The target is a putative RNase H-like HicB family nuclease from bacteria.

Target sequence: MEYHFEIFEEEDGGFWAESVELKGCLSDGKTLEELKSRLEDALNLYLNEPPGSSQVFPLPDKKLDRDERYIRIPVQPNIAFALLVRHYRISRNLTLEQAQKRIGLKNRNSYVRLETPGNPTMESISLVKKAFPEINLNDCF

Starting minibinder sequence: MVEEVVEILADEGYPMAVLARGRELAREMAALGITDPEEAARLIRPGVEEYLKKVEELLARRARRRQ

In silico complex, binder last:
């Protein structure tokens, strides 16, 4: 999963960039290398929601992958997985309880952990994929 | 301690771009051996405020150029 950033040059020779999809997700750097490292930190902080958050982020606009004006910055896989699970729950208008029951989990807190950046088990990932077949797990990597 | 500093700054209403820089500054305080998140937040506040002004200036300059 990669979000798109528009790069701008500063008058003093430095750089800054802001995400096209995620308003306010930006950073700066003296070099493009420093900029990319800082953008990765900013992006993953921007998307790292606490347990029980209701925040829904737009998915990356893959149409922009072919636009040379933008660089792509990766999301950490654990953050990407949690974001996708929440996105598809809300796209189906499911409550946390309804999603818990759809996946076959015993309690709501077990489900909330799947929408929270973490370290899900392979069994949990399998249950999620079975309940939400539209999720492309390759998008997490 | 670093994540606690970020939470202190978030509670004070700083934008996410500023929080990301605040995290970087908090890591520098941890490297200096500072363990109290309230002390670390106080020590980095001038740098956090300076970066906030830079972000505001960058966004204002971008807005003028897109007109």
């Amino acid at each position: 999963m990669e979000y798109h950033f528009e790069i701008f040059e500063e008058e003093d020779g430095g750089f800054w960039a802001e995400s096209v999809e995620l308003k306010g997700c930006l950073s700066d750097g003296k070099t493009l290398e420093e900029l990319k490292s800082r953008l990765e930190d900013a992006l993953n902080l921007y998307l790292n929601e606490p347990p029980g958050s209701s925040q829904v982020f737009p998915l990356p606009d893959k149409k922009l992958d072919r636009d040379e004006r933008y660089i792509r910055i990766p999301v950490q896989p654990n953050i990407a997985f949690a974001l996708l699970v929440r996105h598809y729950r809300i796209s189906r208008n499911l409550t946390l309880e309804q999603a818990q029951k759809r996946i076959g989990l015993k309690n709501r807190n077990s489900y909330v952990r799947l929408e929270t950046p973490g370290n899900p088990t392979m069994e949990s990932i399998s249950l999620v994929k079975k309940a939400f077949p539209e999720i492309n797990l390759n998008d997490c990597f | 301690m670093v994540e606690e500093v970020v939470e202190i700054l978030a509670d004070e209403g700083y934008p996410m771009a500023v929080l990301a820089r605040g995290r970087e500054l908090a890591r520098e305080m941890a490297a200096l051996g500072i363990t109290d998140p309230e002390e670390a937040a106080r020590l980095i506040r001038p740098g956090v405020e300076e970066y906030l002004k830079k972000v505001e200036e960058l966004l204002a300059r971008r807005a003028r150029r897109r007109q």

Every structure and binding outcome described here is a computational prediction, not a measurement.

The first variant carries R66->N, at a position in the binder's third helix where the arginine has no persistent contact with the target. Predicted binding is unchanged. The asparagine finds no partner either, which probably explains the neutral result, and the starting design is kept.

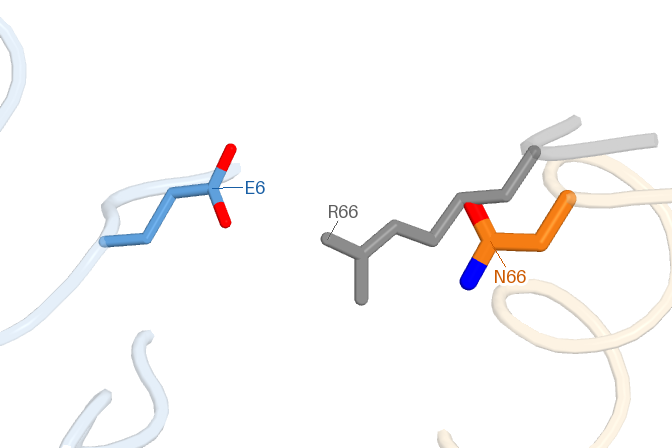
R66->N and target E6, with the old side chain in gray, the new one in orange and the target residue in blue. These views use one predicted model apiece and draw its polar contacts as dashes; the text follows the consensus of the predictions, so the two can differ.

The next variant combines A20->P and E24->I in binder helix 2, where A20 rests against target A42 and E24 forms a salt bridge with target R38. The pair is predicted to be harmful and is dropped. The binder has no reliable placement on the target. Proline may distort the helix, and isoleucine cannot pair with R38, but the two effects cannot be separated.

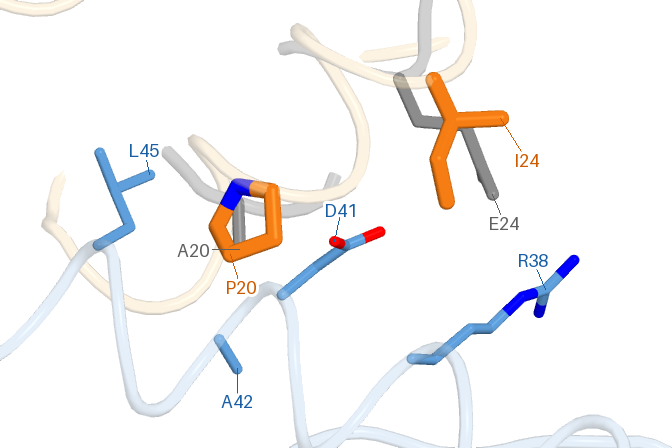
A20->P and E24->I, with target R38, D41, A42 and L45.

M16->P and L58->K alter two hydrophobic contacts: M16 in helix 2 lies against target L45 and Y46, and L58 in helix 3 against target W16. Together they are predicted to be tolerated, with no gain, so the starting design stays. P16 retains the methionine's partners, while K58 still touches W16 and adds salt bridges to target E10 and D28. Binder R21, R27 and K54, however, lose their bridges to target D28, D41 and E10, respectively, so gains and losses may cancel.

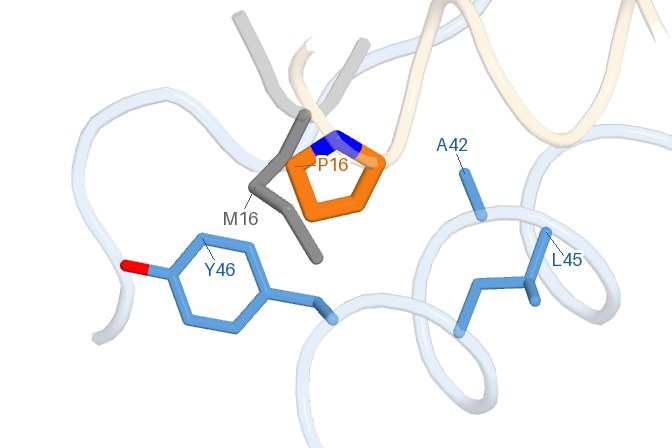
M16->P, with target A42, L45 and Y46.

M16->G and E24->V replace the methionine lying on target L45 and Y46 and the glutamate paired with target R38. Predicted binding is reduced, and neither edit is kept. No well-defined complex emerges. Glycine offers no side chain for packing, valine has no charge, and both are poorer helix formers than the residues they replace, so either edit could be responsible.

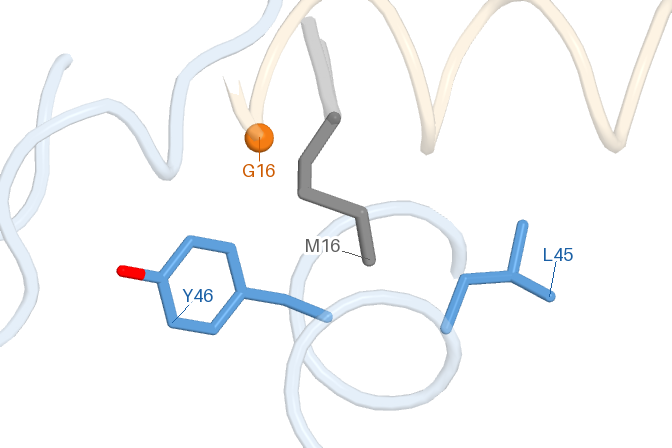
M16->G, with target L45 and Y46.

The single edit L58->Y replaces the helix 3 leucine that touches target W16. Predicted binding is greatly improved, and this becomes the best design so far. Y58 lies against F8, W16 and E18 on the target's strands and hydrogen-bonds to E18. Binder Y51 and K54 also come into contact with W16. The broad aromatic ring probably covers this aromatic patch better than leucine does. The gain comes although binder R21 and K54 lose salt bridges to target D28 and E10, binder L59 loosens from target L26, and binder E24 approaches the like-charged target D41.

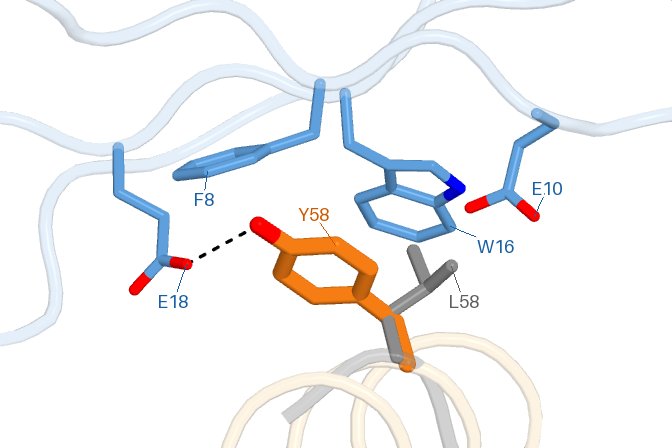
L58->Y, with target F8, E10, W16 and E18.

On this background, E24->K is paired with Y51->I. Binder E24 bridges to target R38 and sits near target D41, while Y51 in helix 3 touches target W16 and D28 and hydrogen-bonds to the latter. The combination is predicted to be severely damaging and is discarded. The binder's position becomes uncertain. Plausibly, lysine repels R38 and isoleucine cannot replace the tyrosine's ring and hydroxyl, though the share of each is unknown.

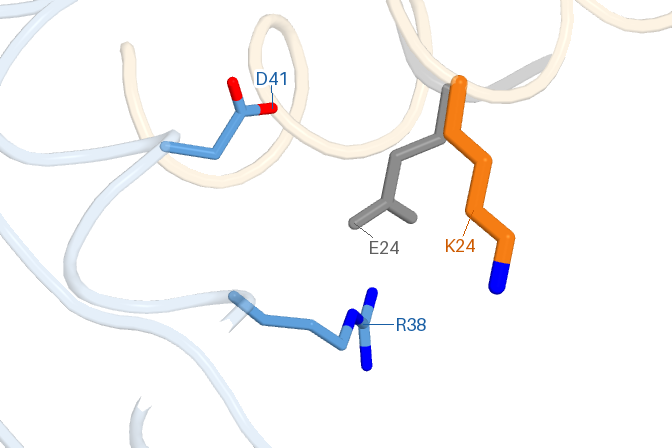
E24->K, superimposed on the earlier design's pose, with target R38 and D41.

M16->P is next combined with Y58->R, changing the residue on target L45 and Y46 and the ring on target F8, W16 and E18. Relative to the best design so far, predicted binding is reduced. P16 touches only Y46. R58 keeps contact with W16 and bridges to target D28, but leaves F8 and E18, and binder R23 loses a salt bridge to target D41. Because P16 appears in an earlier tolerated variant, loss of the ring is the likelier cause, although it is not isolated. Neither edit is retained.

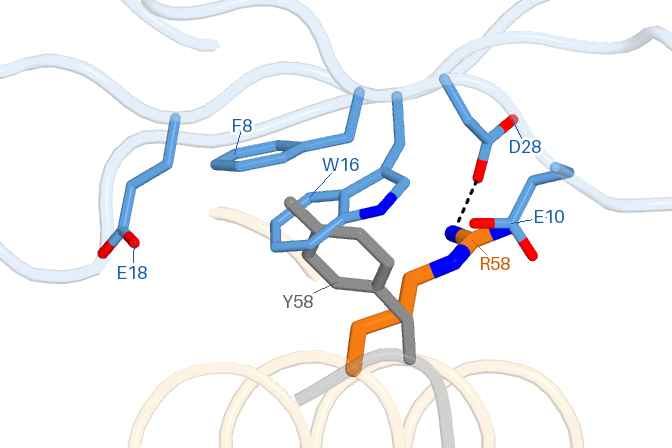
Y58->R in the variant carrying M16->P, with target F8, E10, W16, E18 and D28.

Another variant joins Y58->R to E24->V, removing both the same ring and the binder's salt bridge to target R38. This pairing is predicted to be very harmful and is also dropped. V24 makes no lasting contact. R58 touches target W16 and bridges to target E10 and D28, but binder Y51 loses its W16 contact and its hydrogen bond to D28, and binder R23 again parts from target D41. New salt bridges on the strands apparently cannot make up for lost aromatic packing and the lost charge pairs of helix 2.

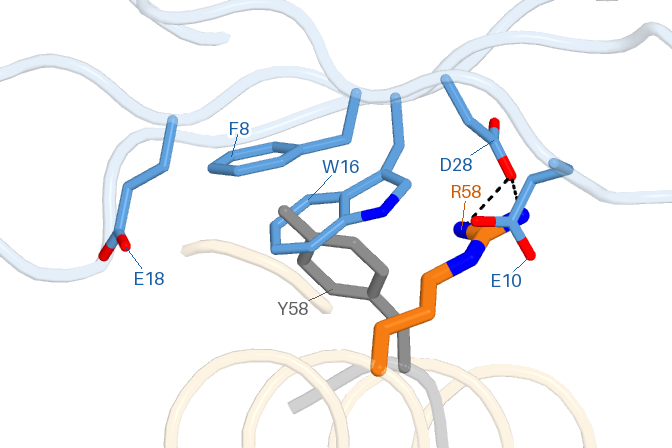
Y58->R in the variant carrying E24->V, with target F8, E10, W16, E18 and D28.

L59->R and A63->E both fall in helix 3, where L59 only grazes target E18 and L26 and A63 has no stable partner. The edits are predicted to be advantageous, and both join Y58 in the best design so far. R59 forms a salt bridge with target E18, whereas E63 stays unengaged. Farther along the helix, binder R65 now touches target F8 and hydrogen-bonds to the backbone of target E9, and binder R66 bridges to target E6. Binder Y58 gives up its contacts with E18, and binder K54 its bridge to target D28. R59 is the more obvious contributor, but an indirect effect of E63 on the helix remains possible.

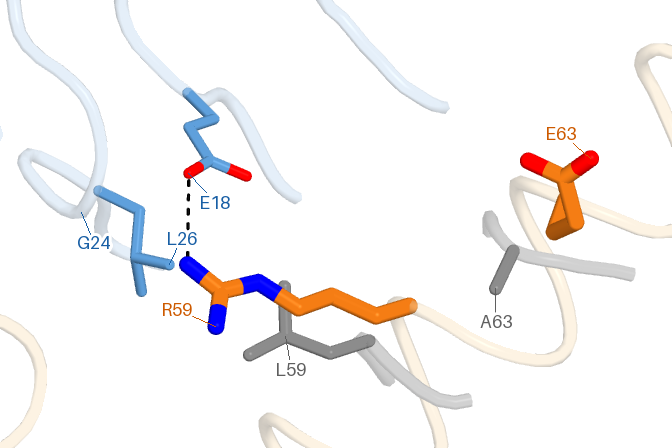
L59->R and A63->E, with target E18, G24 and L26.

The following variant carries A10->K, at a helix 1 position with no regular target contact, and M16->Q, at the methionine lying on target L45 and Y46. Predicted binding is improved, and both edits are carried forward. K10 does not engage the target, and Q16 touches only Y46. These contacts do not explain the gain, and it cannot be assigned to either edit.

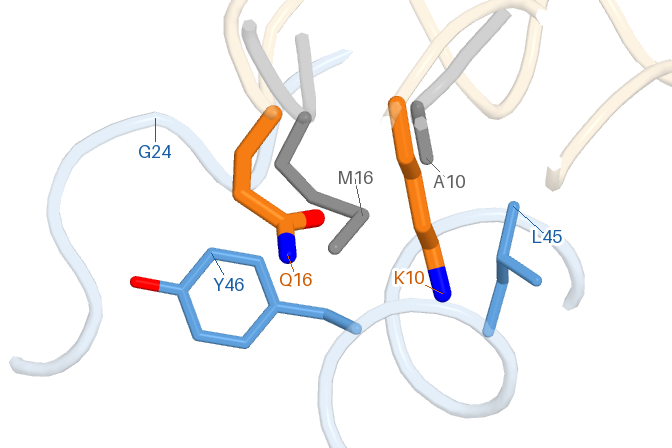
M16->Q and A10->K, with target G24, L45 and Y46.

R65->M replaces the binder arginine that lies on target F8 and hydrogen-bonds to the backbone of target E9. The edit is predicted to be harmless but brings no benefit, so R65 stays. Methionine keeps the F8 contact without the hydrogen bond, suggesting that this bond contributes little.

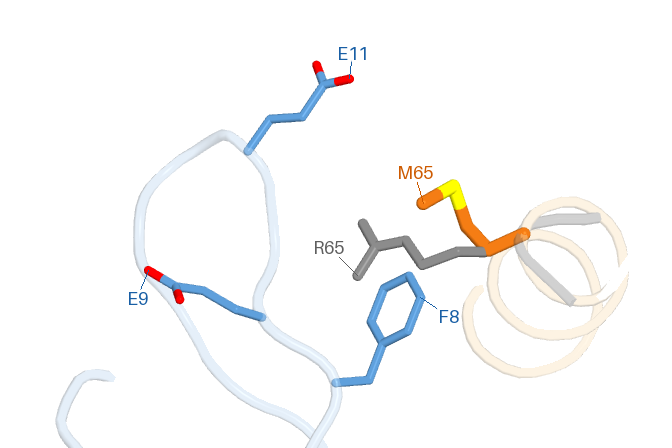
R65->M, with target F8, E9 and E11.

K54->V and R61->I change two helix 3 residues: K54 rests on target W16, and R61 touches target F8 and bridges to target E10. Predicted binding is sharply reduced, and the variant is set aside. No dependable binding mode is found. Short, β-branched side chains may both weaken the helix and fail to serve a surface that mixes aromatic and acidic residues.

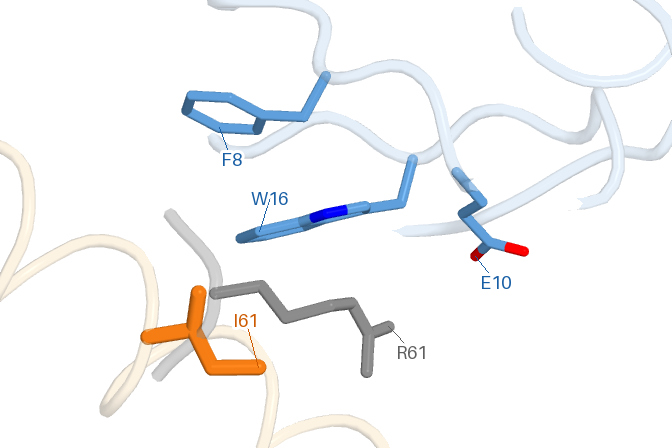
R61->I, with target F8, E10 and W16.

E24->Y and K54->L replace the binder's partner for target R38 and the lysine on target W16. The two together are predicted to be highly damaging and are not adopted. Again the binder cannot be placed with confidence. Every variant lacking E24 fares worse, which points to its salt bridge, although each also carries a second edit.

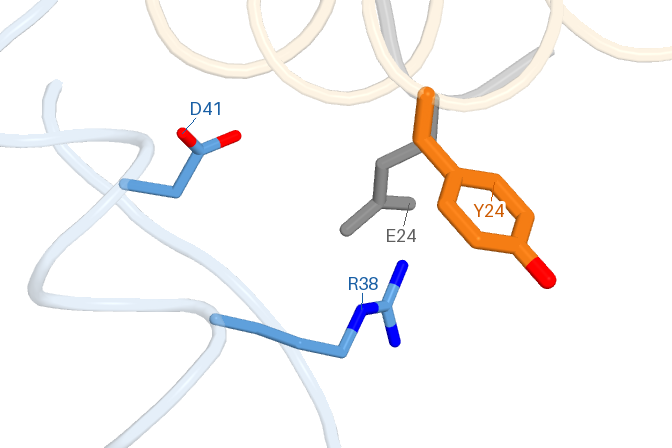
E24->Y, superimposed on the earlier design's pose, with target R38 and D41.

Q16->L alone changes the helix 2 glutamine that touches target Y46. It is predicted to be harmful, so Q16 is retained. Leucine reaches both target L45 and Y46, but a backbone hydrogen bond between binder A17 and target G24 disappears, as does the contact of binder R61 with target F8. Extra hydrophobic packing here may shift the binder at the expense of other contacts.

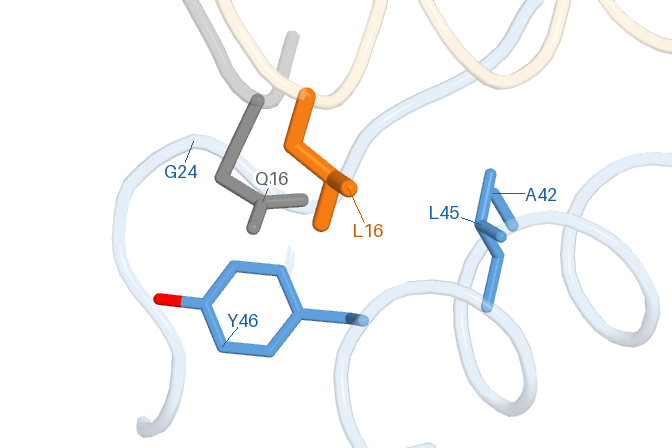
Q16->L, with target G24, A42, L45 and Y46.

L19->I exchanges a helix 2 leucine that only brushes target L45 for its isomer. Predicted binding is greatly reduced, and L19 stays. I19 sits more firmly against L45, and binder R62 gains a salt bridge to target E6. However, binder R23 loses both its L45 contact and its bridge to target D41, and binder A17 loses its hydrogen bond to target G24. Branching close to the backbone probably changes how helix 2 seats on the target.

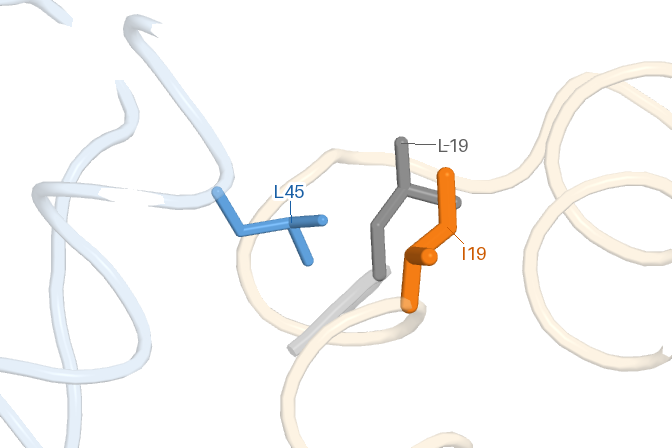
L19->I, with target L45.

K54->R replaces the helix 3 lysine lying against target W16. Predicted binding is essentially unchanged, and K54 is kept. Arginine preserves the W16 contact and adds a salt bridge to target D28. Either long, basic side chain seems to serve, with little to gain from the added bridge.

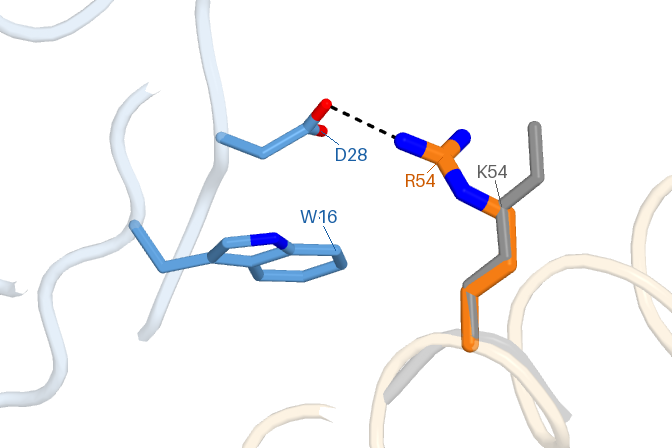
K54->R, with target W16 and D28.

The best design overall carries A10->K, M16->Q, L58->Y, L59->R and A63->E. Its predicted binding is greatly improved over the start, and its interface is modelled with confidence.

Final sequence: MVEEVVEILKDEGYPQAVLARGRELAREMAALGITDPEEAARLIRPGVEEYLKKVEEYRARRERRRQ

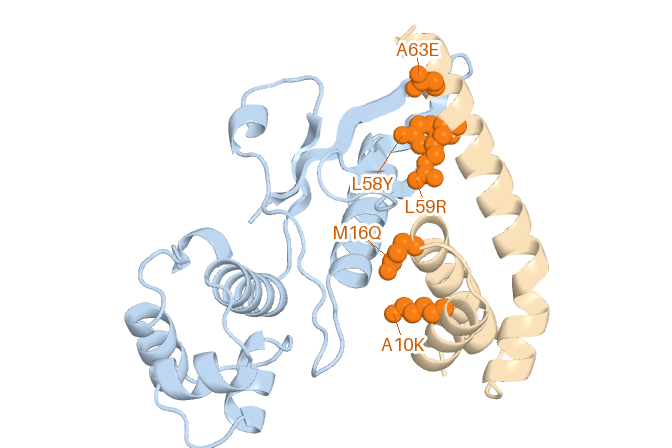
The final complex, with the target in pale blue, the binder in pale orange and the side chains that differ from the start as orange spheres.

The predictions favor a binder that covers the target's strands with one helix and meets its helical surface with another. On helix 3, the clearest preference is for tyrosine at position 58, spanning target F8 and W16. Binder Y51, V55 and a long basic residue at 54 also gather on W16, with Y51 hydrogen-bonding to target D28. Arginines at 59, 61, 62 and 66 pair with the surrounding target E6, E10 and E18, while position 65 can meet F8 with either arginine or methionine.

On helix 2, the favored arrangement has E24 opposite target R38, and R23 and R27 opposite target D41. The small binder residues A17 and A20 sit against target L26 and A42, with A17 also bonding to the backbone of target G24. Glutamine is preferred to leucine at binder position 16, and leucine to isoleucine at 19.

The predictions argue against trading the ring at 58 for salt bridges, or adding hydrophobic contact that unseats helix 2. On the weaker evidence of paired edits, they also disfavor removing the acid at 24, placing proline at 20, and putting β-branched residues at 51, 54 or 61.